# Editing a helical minibinder against a PadR-family regulator

A tryptophan on a beta strand marks the binding site on this target, the bacterial Transcription regulator PadR N-terminal domain-containing protein. Around it lie an arginine-rich loop and helices bearing aromatic and charged side chains.

Target sequence: MTYPTAAVLLAIRSGHRYGFDIMDATGLPDGTVYPILRRLERRGVLTGHWEEEAAARSEQRPQRRYYRLTPVGEEAMAEVEARFPALPRLFGTTPGTA

Starting minibinder, 92 residues: DVLIKNASKSLRKRLKKKFDNFYKDMQKEIKEVKKKVKRLGGKGKGIARQLKDLIKVLNKFKKLFENGKITERQFNSYVDYIFEKIDDLEDQ

This is the structural model for those sequences.
Amino acid sequence: MTYPTAAVLLAIRSGHRYGFDIMDATGLPDGTVYPILRRLERRGVLTGHWEEEAAARSEQRPQRRYYRLTPVGEEAMAEVEARFPALPRLFGTTPGTA
Amino acid sequence: DVLIKNASKSLRKRLKKKFDNFYKDMQKEIKEVKKKVKRLGGKGKGIARQLKDLIKVLNKFKKLFENGKITERQFNSYVDYIFEKIDDLEDQ
């Protein structure tokens, strides 16, 4: 488990769902993030799906590929947090907390 | 939500630099996929068709960006889509 991989997983856990949003949240470059997402999806840690075309068209942009953790990915999160205990602080503000 | 042609100077400058770097990187990646298609011969026909479609999207993105008829959110969406598609083609 590398630091960039852990950061990507934590970003997705925190609610960041597609490549650019994950890049922005982690500060990692596209040359790092996109290969990690592809590799994690191949390993069944993540699952991805293309946004519906109508939704993308209404905003006059192409479809996003959204990612979420699989049950395997959720189990791996305990190891991520154990190995990188300081890393969750990068995502320290929980979105939508009243 | 603001079209790039109406955006601040600093935003336009930042996105221009990002676009130029992205475009250069994508030309390299397209070249690599073309080499893969050539090695595969007839087995690469599906990949070649998908690559042709992706180049059309890249050209549309370039035109929209040059005309400033795109928002920053749309810009980021094109970048994301093209990276996801080119990586998929390289992995096939």
């Amino acid at each position: 488990m590398t630091y960039p991989t852990a950061a990507v997983l934590l970003a997705i856990r925190s609610g960041h769902r597609y490549g650019f949003d994950i890049m922005d949240a982690t500060g990692l470059p596209d040359g790092t993030v996109y290969p990690i997402l592809r590799r994690l999806e191949r390993r069944g840690v993540l699952t991805g799906h293309w946004e519906e075309e109508a939704a993308a068209r209404s905003e006059q942009r192409p479809q996003r590929r959204y990612y979420r953790l699989t049950p395997v990915g959720e189990e791996a999160m305990a190891e991520v947090e154990a190995r990188f205990p300081a890393l969750p602080r990068l995502f320290g503000t929980t979105p939508g907390t009243a | 939500d603001v079209l790039i042609k109406n955006a601040s100077k600093s935003l336009r400058k930042r996105l221009k630099k990002k676009f130029d770097n992205f475009y250069k990187d994508m030309q390299k990646e397209i070249k690599e996929v073309k080499k893969k298609v050539k090695r595969l011969g007839g087995k690469g026909k599906g990949i070649a068709r998908q690559l042709k479609d992706l180049i059309k999207v890249l050209n549309k993105f370039k035109k929209l960006f040059e005309n400033g008829k795109i928002t920053e959110r749309q810009f980021n969406s094109y970048v994301d889509y093209i990276f996801e598609k080119i990586d998929d083609l390289e992995d096939q």

All structures and binding effects described here are computed, and only experiments could confirm them.

The binder initially lays helix 3 across the site, from target E59 and P62, past W50 and Y34, to R42. Each round edits the best design so far, called the parent.

## Round 1: D88Q

D88Q is expected to enhance affinity and is carried forward. On helix 3, D88 has no stable partner, whereas Q88 grazes target W50 and R65. Binder D91 also gains a salt bridge to target R38, so the benefit may be partly indirect.

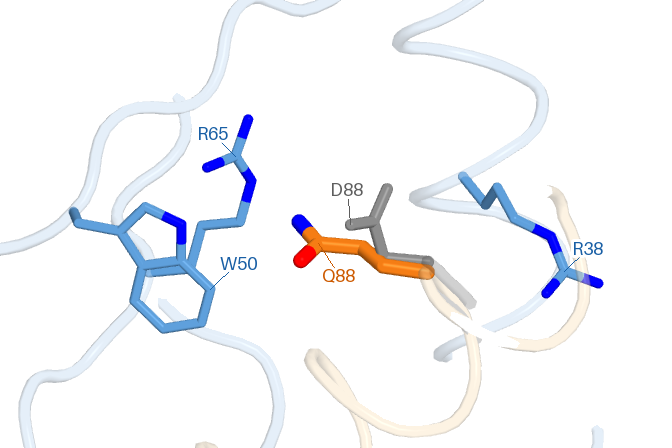
D88Q beside target R38, W50 and R65, with the old side chain gray, the new one orange and target residues blue. In every panel, a dashed line is a polar contact in that particular model; a bond that most other predictions lack is treated as absent in the text.

## Round 2: E84T+D87F

With E84T+D87F, predicted affinity rises sharply, and both helix 3 edits join the parent. The shorter T84 keeps target W50 and R65 but gives up Y34 and a hydrogen bond to Y67. F87 trades a salt bridge with target R38 for packing against Y34, P35 and R38. A phenyl ring plausibly suits these rings and the arginine's hydrocarbon stem, although this round cannot separate the edits.

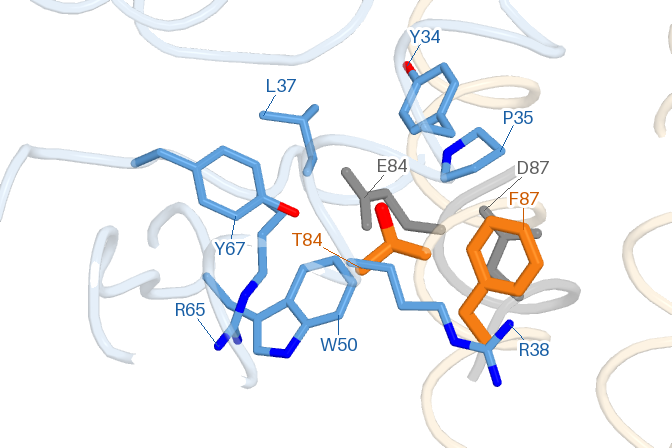
E84T+D87F among target Y34, P35, R38, W50, R65 and Y67.

## Round 3: F22D+T84W

F22D+T84W is predicted to bind far more weakly and is discarded. On helix 1, F22 only brushes target D30, while D22 presses a like charge against it. Binder W84 meets the same target W50 and R65 as threonine, with much more bulk. Repulsion, crowding or both may outweigh a new salt bridge from binder K18 to target D30.

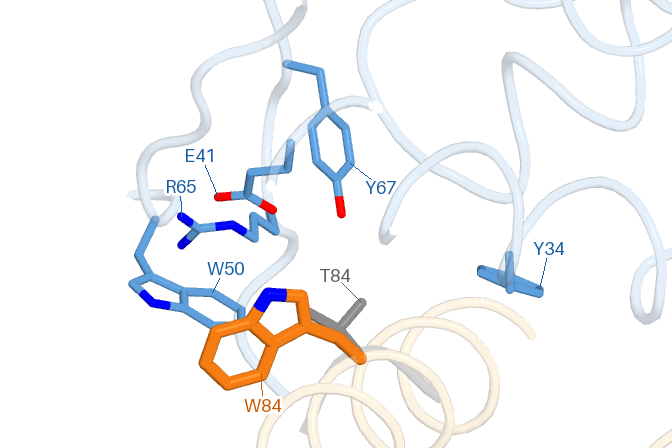
T84W near target Y34, E41, W50, R65 and Y67.

## Round 4: D25T+Y78F

D25T+Y78F underperforms in silico, so the parent stands. T25 removes a helix 1 negative charge near target D30, and F78 on helix 3 rests against target P62 just as tyrosine does. Binder R73 now lies near the like-charged target R61, but the contacts offer no clear explanation.

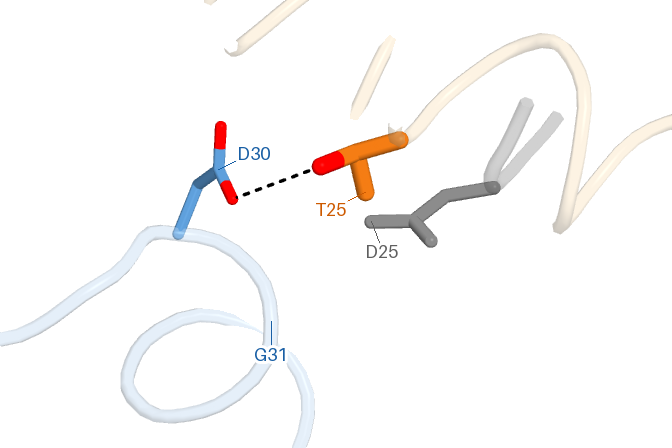
D25T opposite target D30 and G31.

## Round 5: K18R+F83Y

K18R+F83Y outperforms the parent in silico and replaces it. On helix 1, K18 merely skims target F20, whereas R18 forms a salt bridge with target D30. Y83 on helix 3 retains phenylalanine's packing against target D30 and Y34. Binder N76 and S77 also gain backbone hydrogen bonds to target Y18. The charge pair may contribute, but neither edit is tested alone.

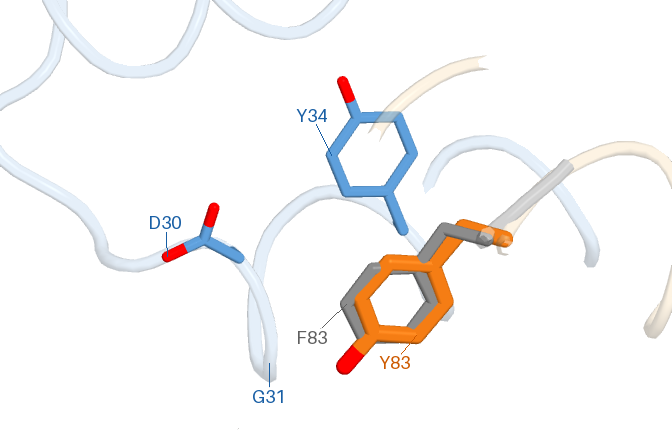
F83Y beside target D30, G31 and Y34.

## Round 6: F87D

F87D is expected to reduce affinity greatly, and phenylalanine stays. Aspartate restores the salt bridge to target R38 but abandons Y34 and P35. This single reversal isolates position 87 and suggests that covering the nonpolar patch is worth much more than pairing charges there.

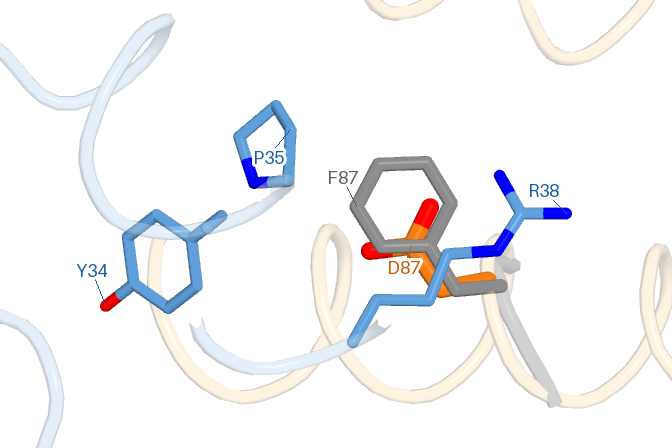
F87D facing target Y34, P35 and R38.

## Round 7: V79E+Y83L

Predicted affinity is lower for V79E+Y83L, which is dropped. On helix 3, V79 rests against target D30, but E79 finds no lasting partner, perhaps because the acids repel. L83 still reaches target D30 and Y34, though without an aromatic face. Binder R18 also loses its salt bridge.

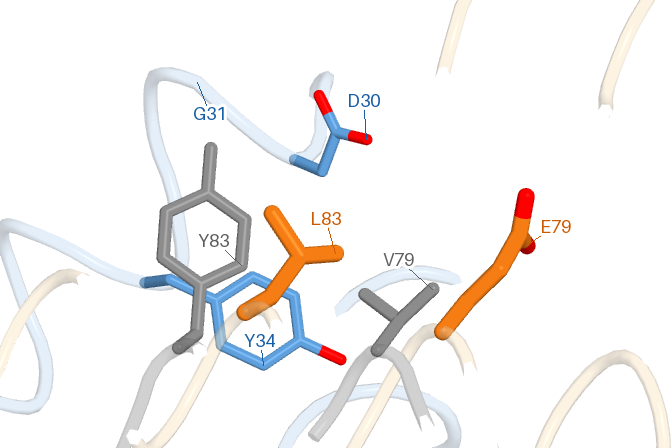
V79E+Y83L near target D30, G31 and Y34.

## Round 8: Q88R

Q88R leaves predicted affinity about the same and is not adopted. In place of glutamine's light contacts, arginine forms a salt bridge with target E41 but approaches the positive target R65. Attraction and repulsion may cancel.

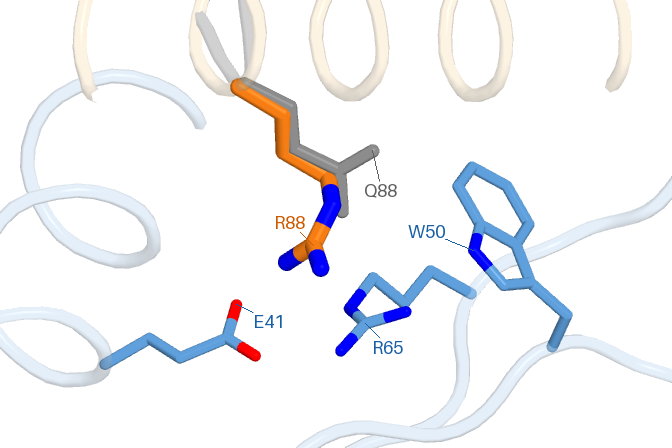
Q88R among target E41, W50 and R65.

## Round 9: R73K+Y83F

R73K+Y83F roughly matches the parent in silico, so neither edit is kept. On helix 3, K73 preserves the salt bridge to target E59, and F83 preserves packing on target D30 and Y34. The hydroxyl at 83 therefore seems dispensable here, as do the backbone hydrogen bonds to target Y18, which disappear.

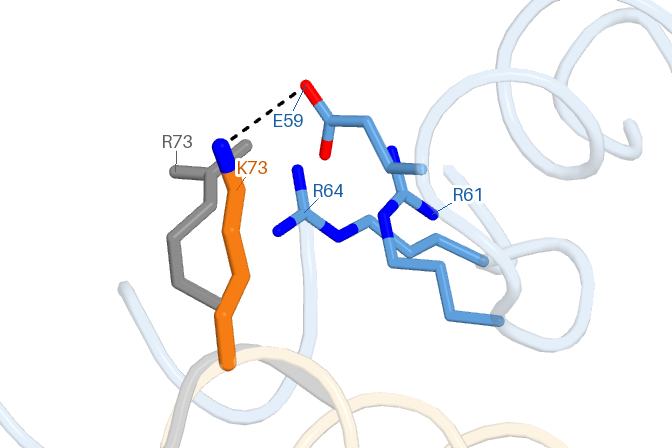
R73K beside target E59, R61 and R64.

## Round 10: S77I

Predicted affinity falls with S77I, and serine remains. This helix 3 serine hydrogen-bonds to target R64 and, through its backbone, Y18. Isoleucine instead packs against target R61, P62 and R64, while binder Q74 loses its hydrogen bonds to the backbone of target E59 and Q60. The branched side chain may disturb the polar fit along this loop.

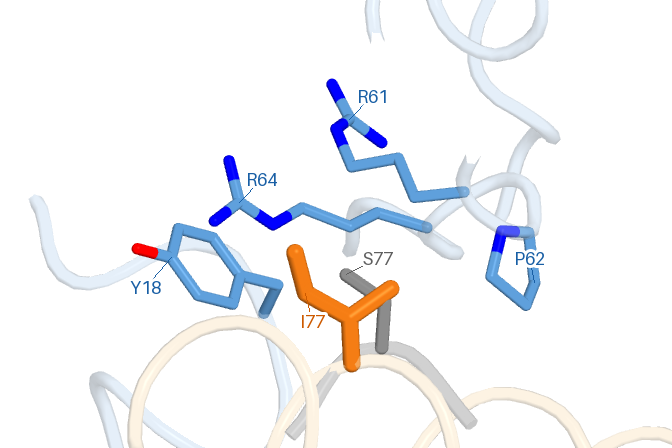
S77I among target Y18, R61, P62 and R64.

## Round 11: D80T+K85T

D80T+K85T is predicted to bind more weakly and is set aside. Midway along helix 3, T80 keeps aspartate's hydrogen bond to target Y34 but loses the one to the backbone of target R65. T85 scarcely reaches target W50, against which the longer lysine lies. Either loss could account for the decline.

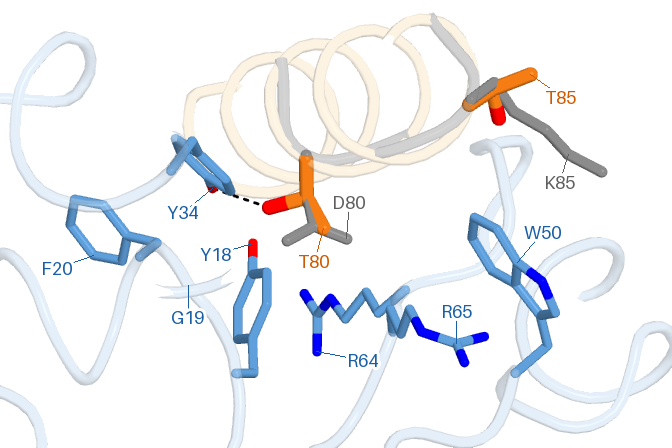
D80T+K85T with target Y18, Y34, W50 and R65 among the surrounding residues.

## Round 12: R18K+Y81F

R18K+Y81F is expected to reduce affinity, leaving the parent in place. K18 fails to hold arginine's salt bridge to target D30, while F81 on helix 3 keeps tyrosine's packing on target W50 and P62. Arginine's longer reach may matter, though a role for the missing hydroxyl cannot be excluded.

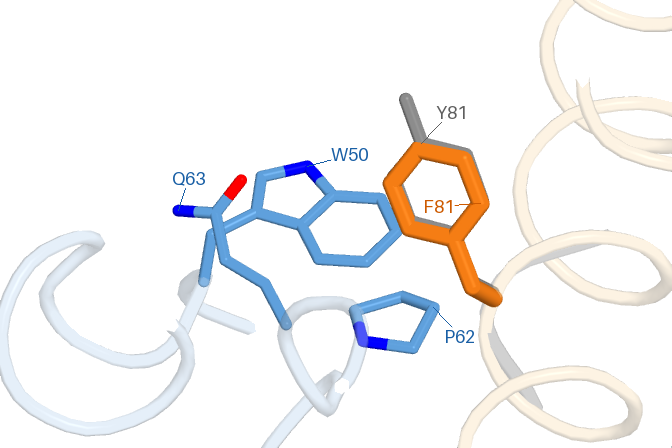
Y81F beside target W50, P62 and Q63.

## Round 13: S77D+Q88L

Predicted affinity is essentially unchanged by S77D+Q88L, and the parent is retained. D77 turns serine's hydrogen bond with target R64 into a salt bridge, and L88 packs more fully than glutamine on target W50 and R65. Binder R73 and Q74, however, lose bonds to target E59, possibly offsetting these gains.

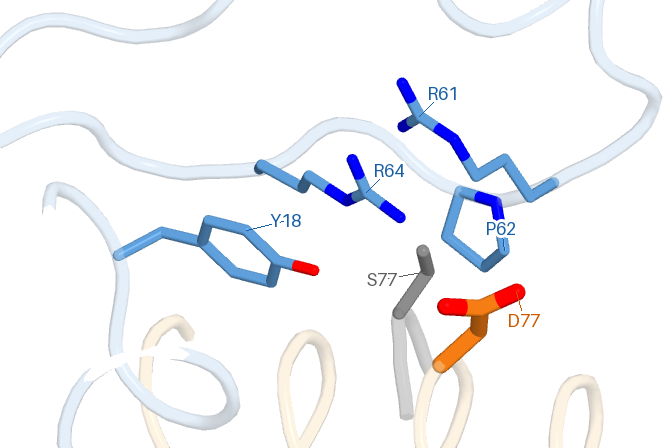
S77D near target Y18, R61, P62 and R64.

## Round 14: E72M+N76F

E72M+N76F underperforms in silico and goes no further. Early in helix 3, M72 loses glutamate's faint contact with target F20. F76 meets F20 as asparagine does, but lacks the backbone hydrogen bond to target Y18. Binder R18 and R73 also lose their salt bridges, so the added hydrophobic surface seems a poor exchange.

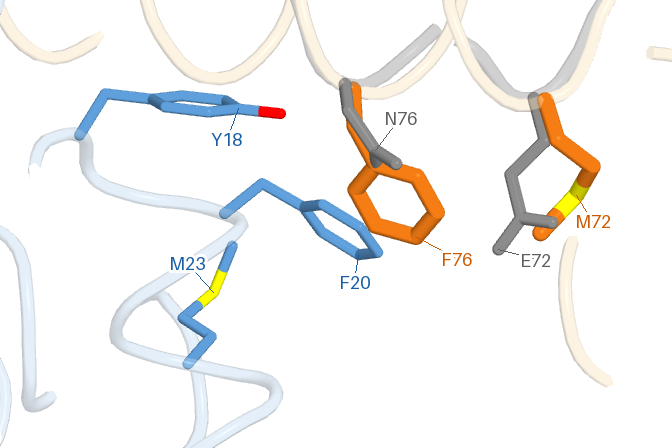
E72M+N76F beside target Y18, F20 and M23.

## Round 15: K69D+E90L

K69D+E90L is predicted to bind about as tightly as the parent, which stays. Binder loop position 69 has no stable target contact with either side chain. On helix 3, L90 keeps glutamate's packing against target R38 without its salt bridge, suggesting that this charge pair adds little.

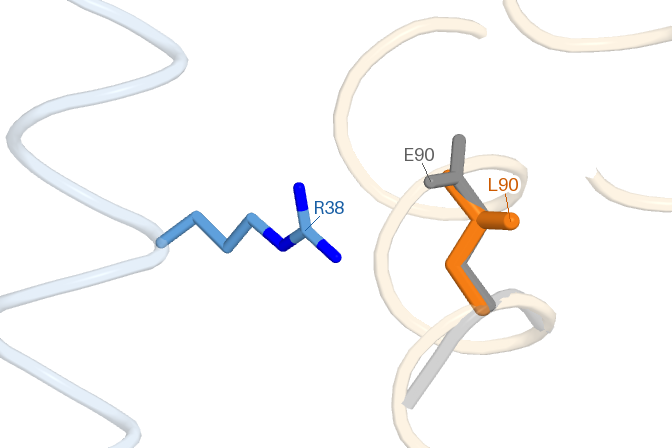
E90L next to target R38.

## Round 16: D80F+Y83L

Predicted affinity falls steeply with D80F+Y83L, and the pair is rejected. The variant cannot be placed reliably on the target, so its contacts are unknown. Phenylalanine cannot reproduce D80's hydrogen bonds to target Y34 and R65 and may be too bulky. Y83L, which removes a ring from target D30 and Y34, may share the cost.

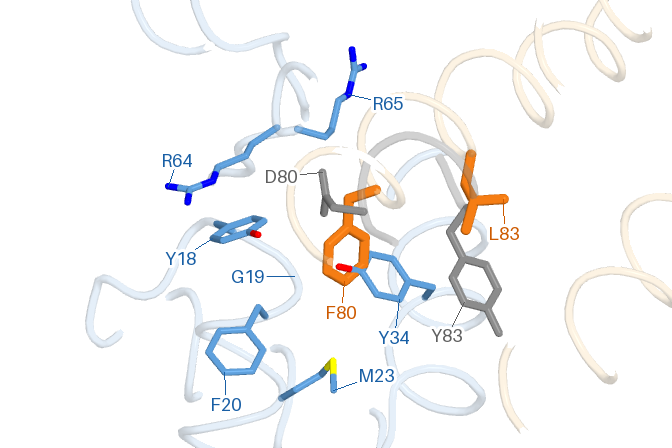
D80F+Y83L laid onto the parent's pose, near target Y18, F20, Y34 and R65.

## Round 17: D1P+G46K

D1P+G46K makes no appreciable difference in silico and is not carried forward. The positions lie at the binder's N terminus and in helix 2, and neither engages the target before or after editing.

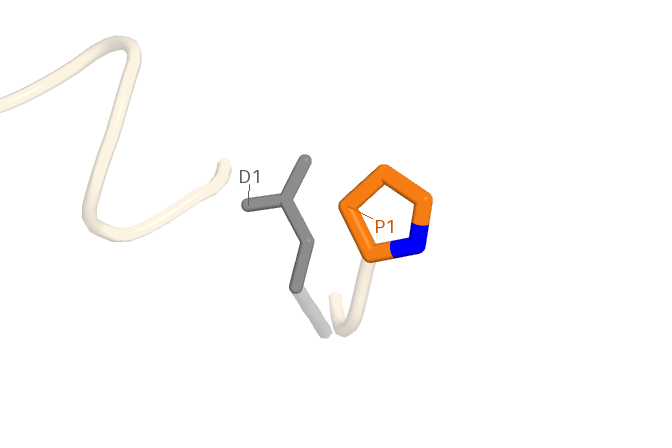
D1P, with no target residue close enough to draw.

## Round 18: V79K

V79K lowers predicted affinity, so valine is kept. Lysine replaces packing against target D30 with a salt bridge, but binder R18 loses its own bridge to that residue, and binder Q74 loses contacts with target E59 and R61. The two positive side chains may compete for one acid.

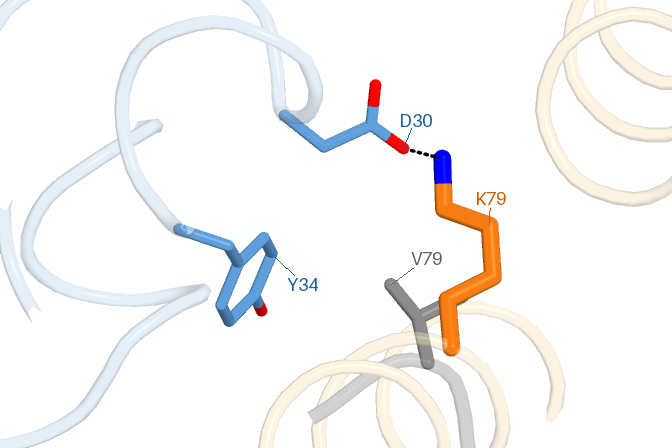
V79K near target D30 and Y34.

## The final design

The best design is the parent from round 5, carrying K18R+F83Y+E84T+D87F+D88Q. Its predicted affinity is far higher than that of the start, and its interface is modelled with confidence.

Final sequence: DVLIKNASKSLRKRLKKRFDNFYKDMQKEIKEVKKKVKRLGGKGKGIARQLKDLIKVLNKFKKLFENGKITERQFNSYVDYIYTKIFQLEDQ

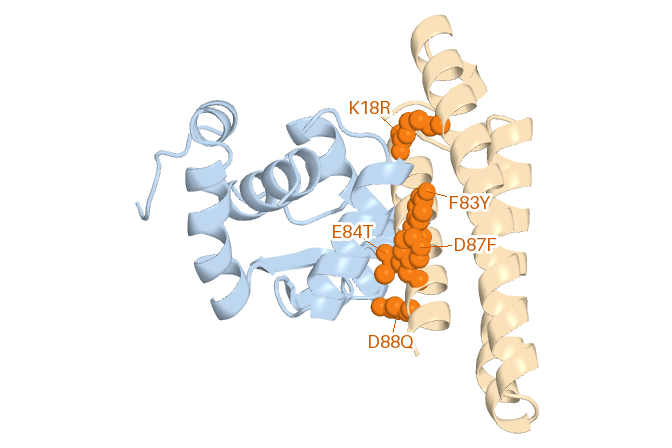
The final complex, with the target pale blue, the binder pale orange and side chains that differ from the start as orange spheres.

## What this target wants from a binder

The predictions favor an interface carried by helix 3, with the clearest evidence for phenylalanine at 87, covering target Y34, P35 and R38. Single edits also favor serine over isoleucine at 77, valine over lysine at 79, and glutamine over aspartate at 88.

Paired edits point, less certainly, to a hydrogen-bonding aspartate at 80, an aromatic ring at 83, a compact residue at 84, asparagine at 76, and arginine at 18 to reach target D30. Binder Y78, Y81 and K85 cover target P62 and W50, while binder R73, Q74 and D91 make polar contacts at the ends of the site.

The predictions discourage acids facing target D30, a second positive residue competing for it, and large rings at 80 or 84. They do not reward salt bridges as such, least of all one that replaces the aromatic packing at 87.